# Substitutions in a minibinder for a YqcC-like protein

The target is a YqcC-like domain-containing protein from Pseudoalteromonas.

Target sequence: MSKNTQVNELLRRLTRVLIDAQLWLLTPIEPKKLLSSEPFFCDTLQFEQWLQFVFIPKLQQLLDARSPLPTKVSIAPMAEVHFSDHACFLSLHTVLSELDDTLSGGKAC

Starting binder sequence: SEEELREAERRVRKALIKWAIKAVIQKARRQGIDVRDHPRAFRRRVRRLLRKLLKHLPSYVALFMILNQ

This is the structural model for those sequences.
Amino acid sequence: MSKNTQVNELLRRLTRVLIDAQLWLLTPIEPKKLLSSEPFFCDTLQFEQWLQFVFIPKLQQLLDARSPLPTKVSIAPMAEVHFSDHACFLSLHTVLSELDDTLSGGKAC
Amino acid sequence: SEEELREAERRVRKALIKWAIKAVIQKARRQGIDVRDHPRAFRRRVRRLLRKLLKHLPSYVALFMILNQ
Repeated sequence: MSKNTQVNELLRRLTRVLIDAQLWLLTPIEPKKLLSSEPFFCDTLQFEQWLQFVFIPKLQQLLDARSPLPTKVSIAPMAEVHFSDHACFLSLHTVLSELDDTLSGGKAC
Repeated sequence: SEEELREAERRVRKALIKWAIKAVIQKARRQGIDVRDHPRAFRRRVRRLLRKLLKHLPSYVALFMILNQ
């Protein structure tokens, strides 16, 4: 399975995890919250909203354009910081760890 | 440029600090704890979470620069 195909599947799994945990917003987010210039939209978005409205869409855009994907990715530690005490943590951390590994070439090399 | 990289790093550090603080406050609130009653424990927990994130600072800086295009 190609890297781009694996990343596409992982983005779908990430979306499903967020929906099942009821962290996925079904209503429009206030548009000005998406105009932040701060890293990770830390001033306007929660971590899971950053995933939903910024991270996932941007990766999908890169995949659709066949543009280079980021290669130094460590999103799973962010999930640990924000969700380590949530019931969804294991599922969320697992999919993000696989995504980090896939984007970063496994890091084992 | 070198100046752009230093500015990005500075902004990412600030964001990680904000996230660590928010995480500690939210977890304490779920446990019924007012962090204002335990300021040393609050600072210690923030520092612990921040250390976990800062291990990956170069990755977060690179990601910020790519995603904010």

All structures and binding outcomes here are computed predictions, and none has been checked by experiment.

## The second helix, facing target P39, F40 and V81

Does F64Y, in the binder's second helix, reduce how well the starting design holds onto the target?

Result: No, the predicted hold is about the same. Phenylalanine and tyrosine both rest against P39 in a target loop, and the added hydroxyl finds no partner. The starting design remains the baseline, the best design so far and the one on which each mutant is built.

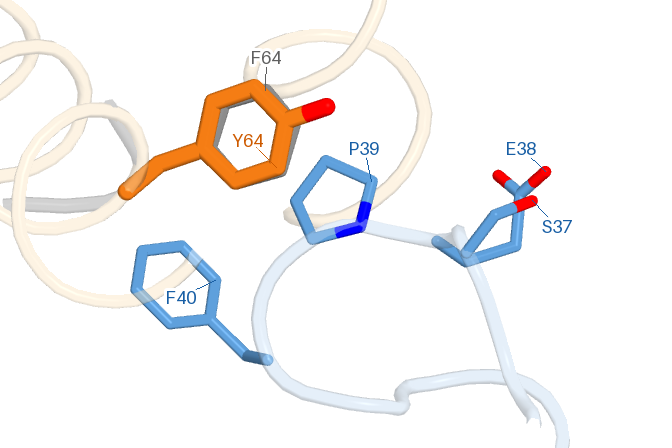
F64Y beside target S37, E38, P39 and F40, with the old side chain in gray, the new one in orange and target residues in blue. Only one of the repeated predictions is pictured each time, with dashes for its possible hydrogen bonds; the text goes by what most predictions agree on, which may be fewer bonds.

Does Y60I, a turn earlier on the same helix, leave binding intact?

Result: No, it impairs predicted binding. The tyrosine lies against target F40, S74 and M78 and hydrogen-bonds to the backbone of S74, whereas isoleucine keeps only F40. A shorter side chain with no hydroxyl probably cannot span this site. Farther away, binder R11 loses its salt bridge to target E38 while binder K18 gains one. The baseline keeps Y60.

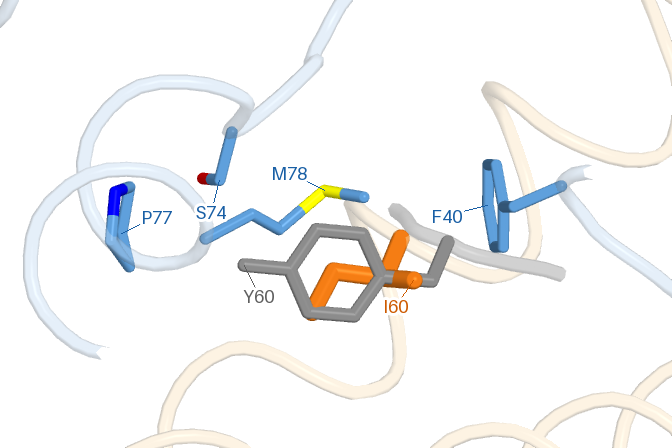
Y60I with target F40, S74, P77 and M78.

Is the L49N mutant, also altered in the second helix, predicted to improve on the baseline?

Result: Yes, it is a predicted improvement. Leucine only grazes target V81, while asparagine settles against it. In the binder's first helix, K18 gains contact with target C42, A23 meets target H82, and K22 hydrogen-bonds to the backbone of target L45, although R11 loses its salt bridge to target E38. The benefit may come from a small shift in how the whole binder sits. L49N joins the baseline.

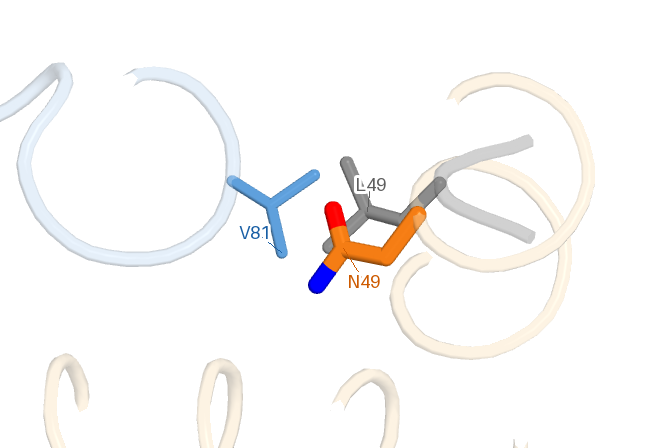
L49N next to target V81.

Should we expect N49V, at that same position, to leave binding intact or change it?

Result: Change it, for the worse, in the prediction. Valine still touches target V81, so the local contact does not explain the drop. Elsewhere, binder Q26 loses its hydrogen bond to target E48, and binder R30 and K52 part from target H86 and V81, respectively. Since both leucine and valine trail asparagine, this position may prefer a polar side chain despite its nonpolar neighbor. N49 stays.

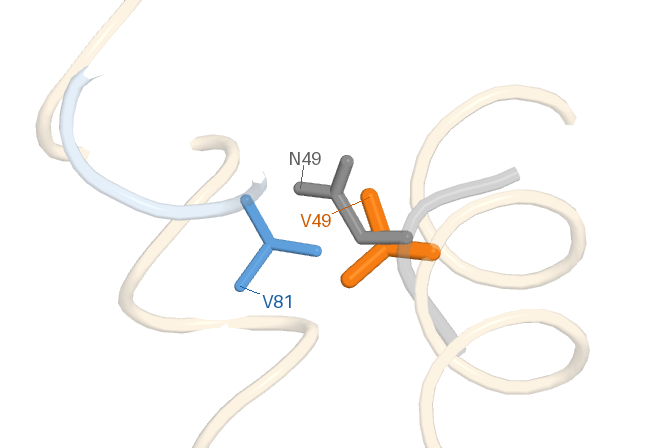
N49V next to target V81.

## Along the second helix, by target P70, S74 and P39

Does I66F, near the binder's C terminus, reduce its hold on the target?

Result: No, the modelled hold becomes firmer. Isoleucine reaches only target P70, while phenylalanine also reaches target L62 and L69. The larger ring plausibly covers more of this hydrophobic patch, shielding it from water. Binder L53 also picks up contact with target P77. I66F is carried forward alongside L49N.

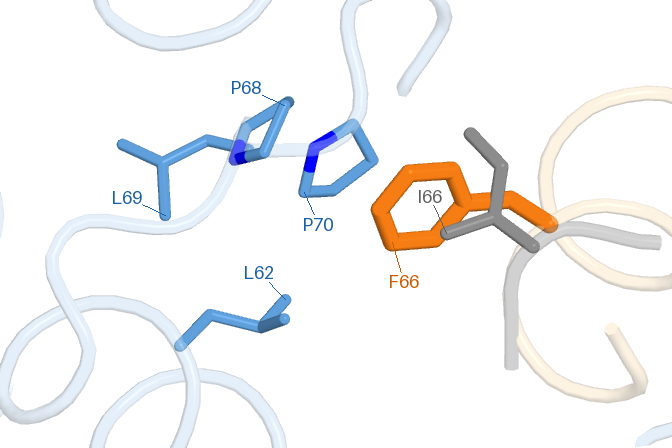
I66F among target L62, P68, L69 and P70.

Does H56Y, in the middle of the second helix, leave binding intact?

Result: Yes, predicted binding is essentially untouched. Either ring lies against target S74 and P77. The histidine's hydrogen bond to target S74 disappears, but binder S59 forms one to the same residue, which may compensate. The baseline retains H56.

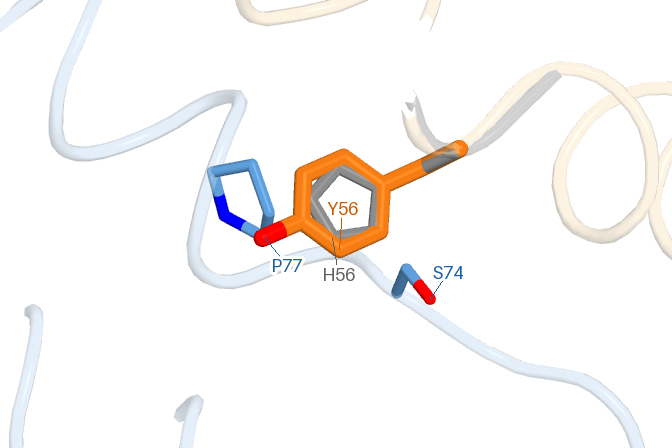
H56Y with target S74 and P77.

Is F64Y predicted to be an improvement when the baseline carries N49 and F66?

Result: No, the two are predicted to be roughly equal. Tyrosine now touches target F40 as well as P39, and binder W19 gains contact with target W50. Added contacts therefore need not mean a better design. F64 stays.

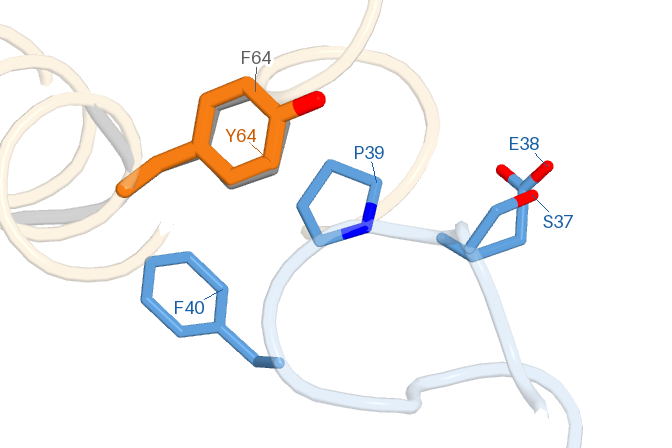
F64Y alongside target S37, E38, P39 and F40.

## The first helix, near target E48 and D85

Should we expect Q26R, in the first helix, to leave binding intact or change it?

Result: Leave it intact, according to the prediction. In the baseline, glutamine only brushes target Q46, E48 and H82. Arginine leans on Q46 and forms a salt bridge with E48, but its binder neighbor K27 loses hydrogen bonds to target S84 and the V81 backbone, along with contact to H82. The gain and the losses may cancel, and Q26 is kept.

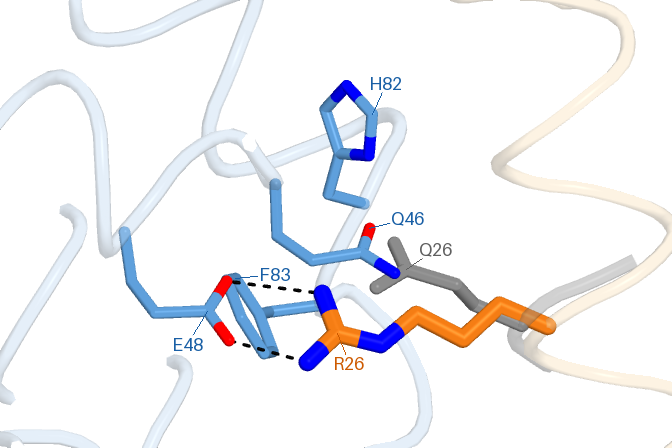
Q26R with target Q46, E48, H82 and F83.

Does Q31K, farther along that helix, loosen the binder's hold?

Result: No, the predicted hold is unaffected. A lysine could in principle pair with the negative charge of target D85, but like the glutamine it makes only glancing contact there. A nearby opposite charge does not guarantee a salt bridge. The baseline keeps Q31.

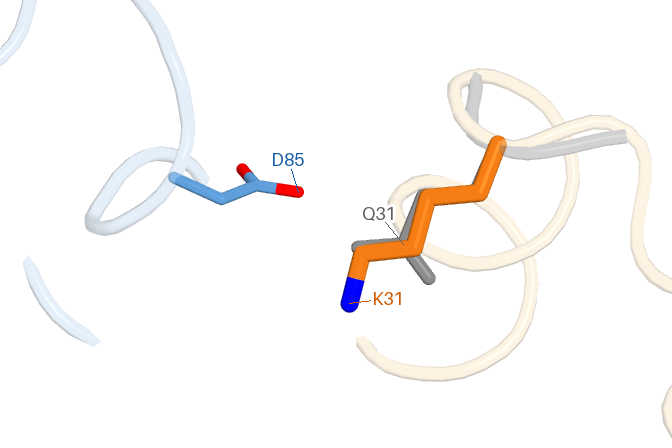
Q31K near target D85.

## The second helix, against target K58 and K72 to V81

Does P58Q, in the second helix, leave binding intact?

Result: Yes, computed binding is essentially the same. Proline skims target K72, and glutamine makes no lasting contact with the target. Replacing a proline can steady a helix by restoring a backbone hydrogen bond, but no benefit shows at this interface. P58 remains in the binder.

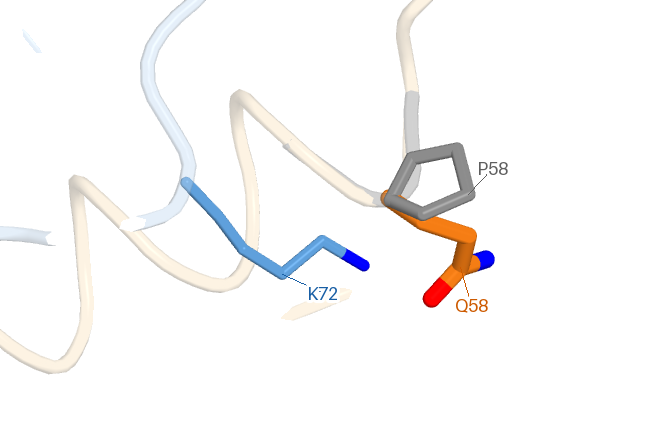
P58Q near target K72.

Is the K52R mutant, with a different basic residue in the second helix, predicted to improve on the baseline?

Result: No, it comes out roughly equal in the prediction. Both side chains form a salt bridge with target E80, though arginine gives up the lysine's contact with target V81. Either positive group appears to serve, and K52 is retained.

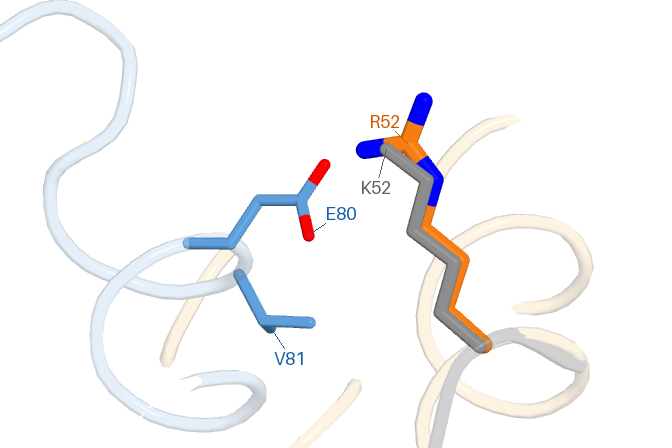
K52R with target E80 and V81.

Should we expect L67A, near the end of the second helix, to leave binding intact or change it?

Result: Leave it intact, as modelled. Leucine rests against target K58, while the much shorter alanine has no consistent partner. Binder S59 gains a hydrogen bond to target S74. Either that offsets the loss or the leucine contributes little to begin with. The baseline keeps L67.

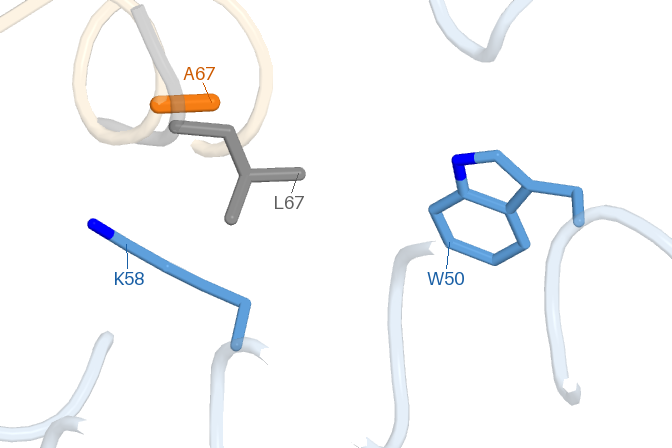
L67A with target W50 and K58.

Does S59M, two turns earlier, reduce how well the binder holds on?

Result: No, the computed hold is about the same. Serine sits at the fringe of target K72, V73 and S74, and methionine reaches far enough to lie along them. Covering this largely polar stretch of loop may offer too little to repay fixing a flexible side chain in place. S59 stays.

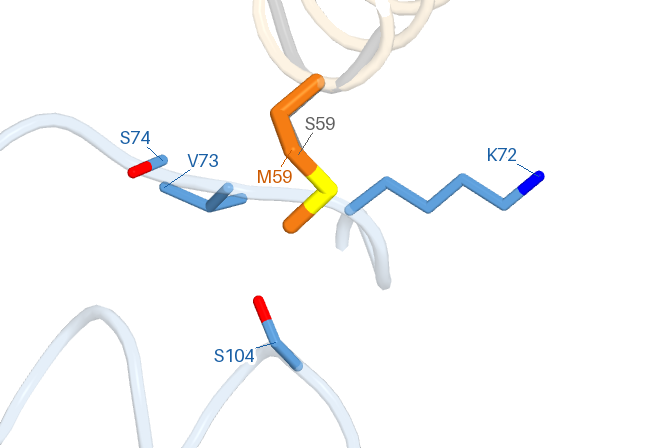
S59M with target K72, V73, S74 and S104.

Does L53K, in the same helix, leave binding intact?

Result: No, it severely impairs predicted binding. Leucine nestles among target P77, M78 and V81, a nonpolar face of a helix. Lysine still reaches M78 and V81 but loses P77, and binder A23 parts from target V81. The likely cost is burying a charge with no partner to balance it, and a new salt bridge between binder K18 and target E38 does not rescue the mutant. The baseline keeps L53.

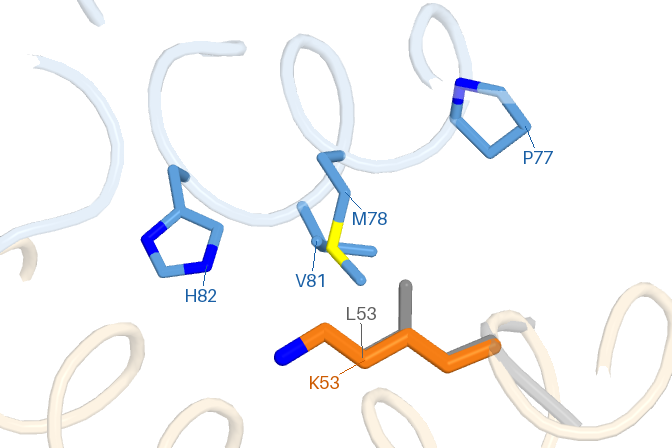
L53K among target P77, M78, V81 and H82.

Is the P58D mutant, with an acidic residue in place of the second helix's proline, predicted to be an improvement?

Result: No, it is predicted to be roughly level with the baseline. Aspartate, like proline, has only marginal contact with target K72 and forms no salt bridge. Together with P58Q, this suggests that the position lies outside the working interface. The substitution is not carried forward.

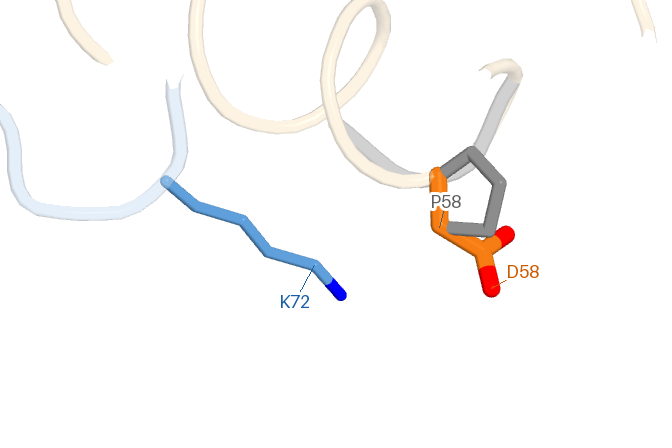
P58D near target K72.

## Both helices, by target F40 and K72

Should we expect W19M, in the middle of the first helix, to leave binding intact or change it?

Result: Change it, for the better, in the prediction. Tryptophan touches target F40, C42, Q46, F47 and H82. Methionine keeps F40 and H82, gives up the others and adds target M78, while binder L53 loses contact with target P77. A slimmer, flexible nonpolar side chain may fit this site more comfortably than a rigid double ring, though the contacts alone do not establish why. W19M joins the baseline.

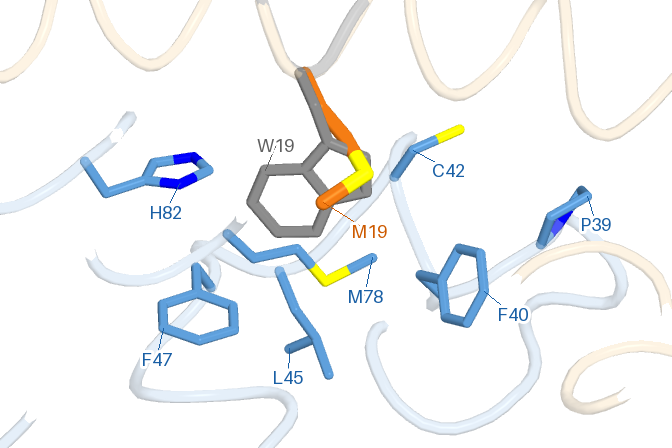
W19M among target P39, F40, C42, L45, F47, M78 and H82.

Does A62D, in the binder's second helix, weaken its hold on the target?

Result: No, the predicted hold is unaffected. Alanine and aspartate both sit against target K72, but the new negative charge forms no salt bridge with it. The binder keeps A62.

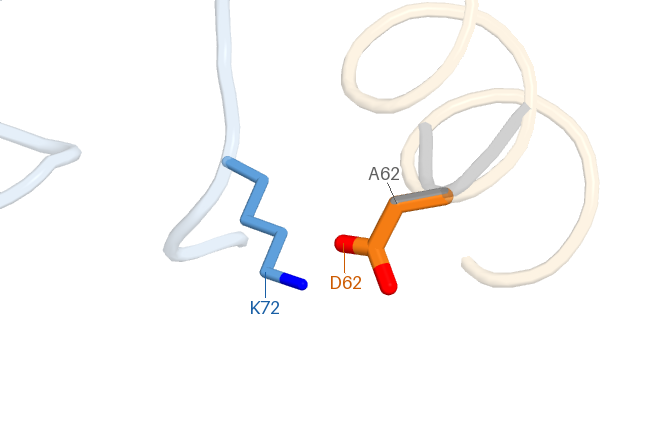
A62D beside target K72.

## The whole interface

The best design overall carries W19M, L49N and I66F. It is predicted to bind far better than the starting design, and its interface is modelled with confidence.

Final binder sequence: SEEELREAERRVRKALIKMAIKAVIQKARRQGIDVRDHPRAFRRRVRRNLRKLLKHLPSYVALFMFLNQ

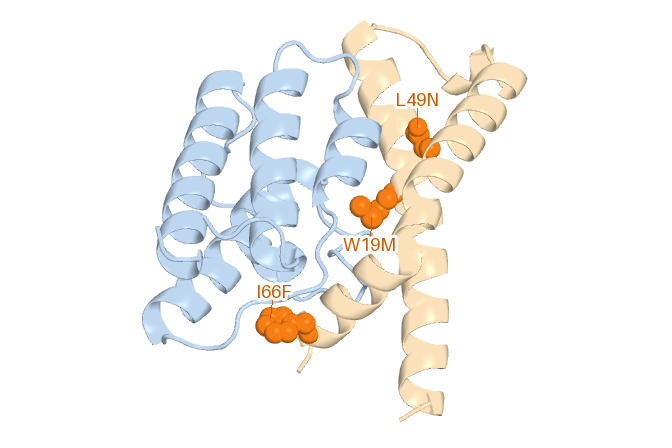
The final complex, with the target in pale blue, the binder in pale orange and the side chains that differ from the start as orange spheres.

The predictions favor a nonpolar center laid over target F40, M78 and V81. On the binder, that means leucine at 53, methionine in preference to tryptophan at 19, and tyrosine at 60, which both covers the surface and hydrogen-bonds to the backbone of target S74. They also favor phenylalanine at binder position 66, spanning target L62, L69 and P70, and asparagine over leucine or valine at binder position 49.

Around this center, the final model places binder R11, R30 and K52 in salt bridges with target E38, D85 and E80, respectively, and arginine does about as well as lysine at 52. Binder positions 56 and 64 accept either of the rings tried at each. New charges at binder positions 26, 31, 58 and 62 bring no predicted gain, and lengthening 59 or trimming 67 makes little difference.

Above all, the predictions favor keeping lysine out of binder position 53, and by inference other charged residues too. They also argue against trading the tyrosine at 60 for a shorter aliphatic side chain, and against assuming that position 49 should be hydrophobic just because it faces a valine.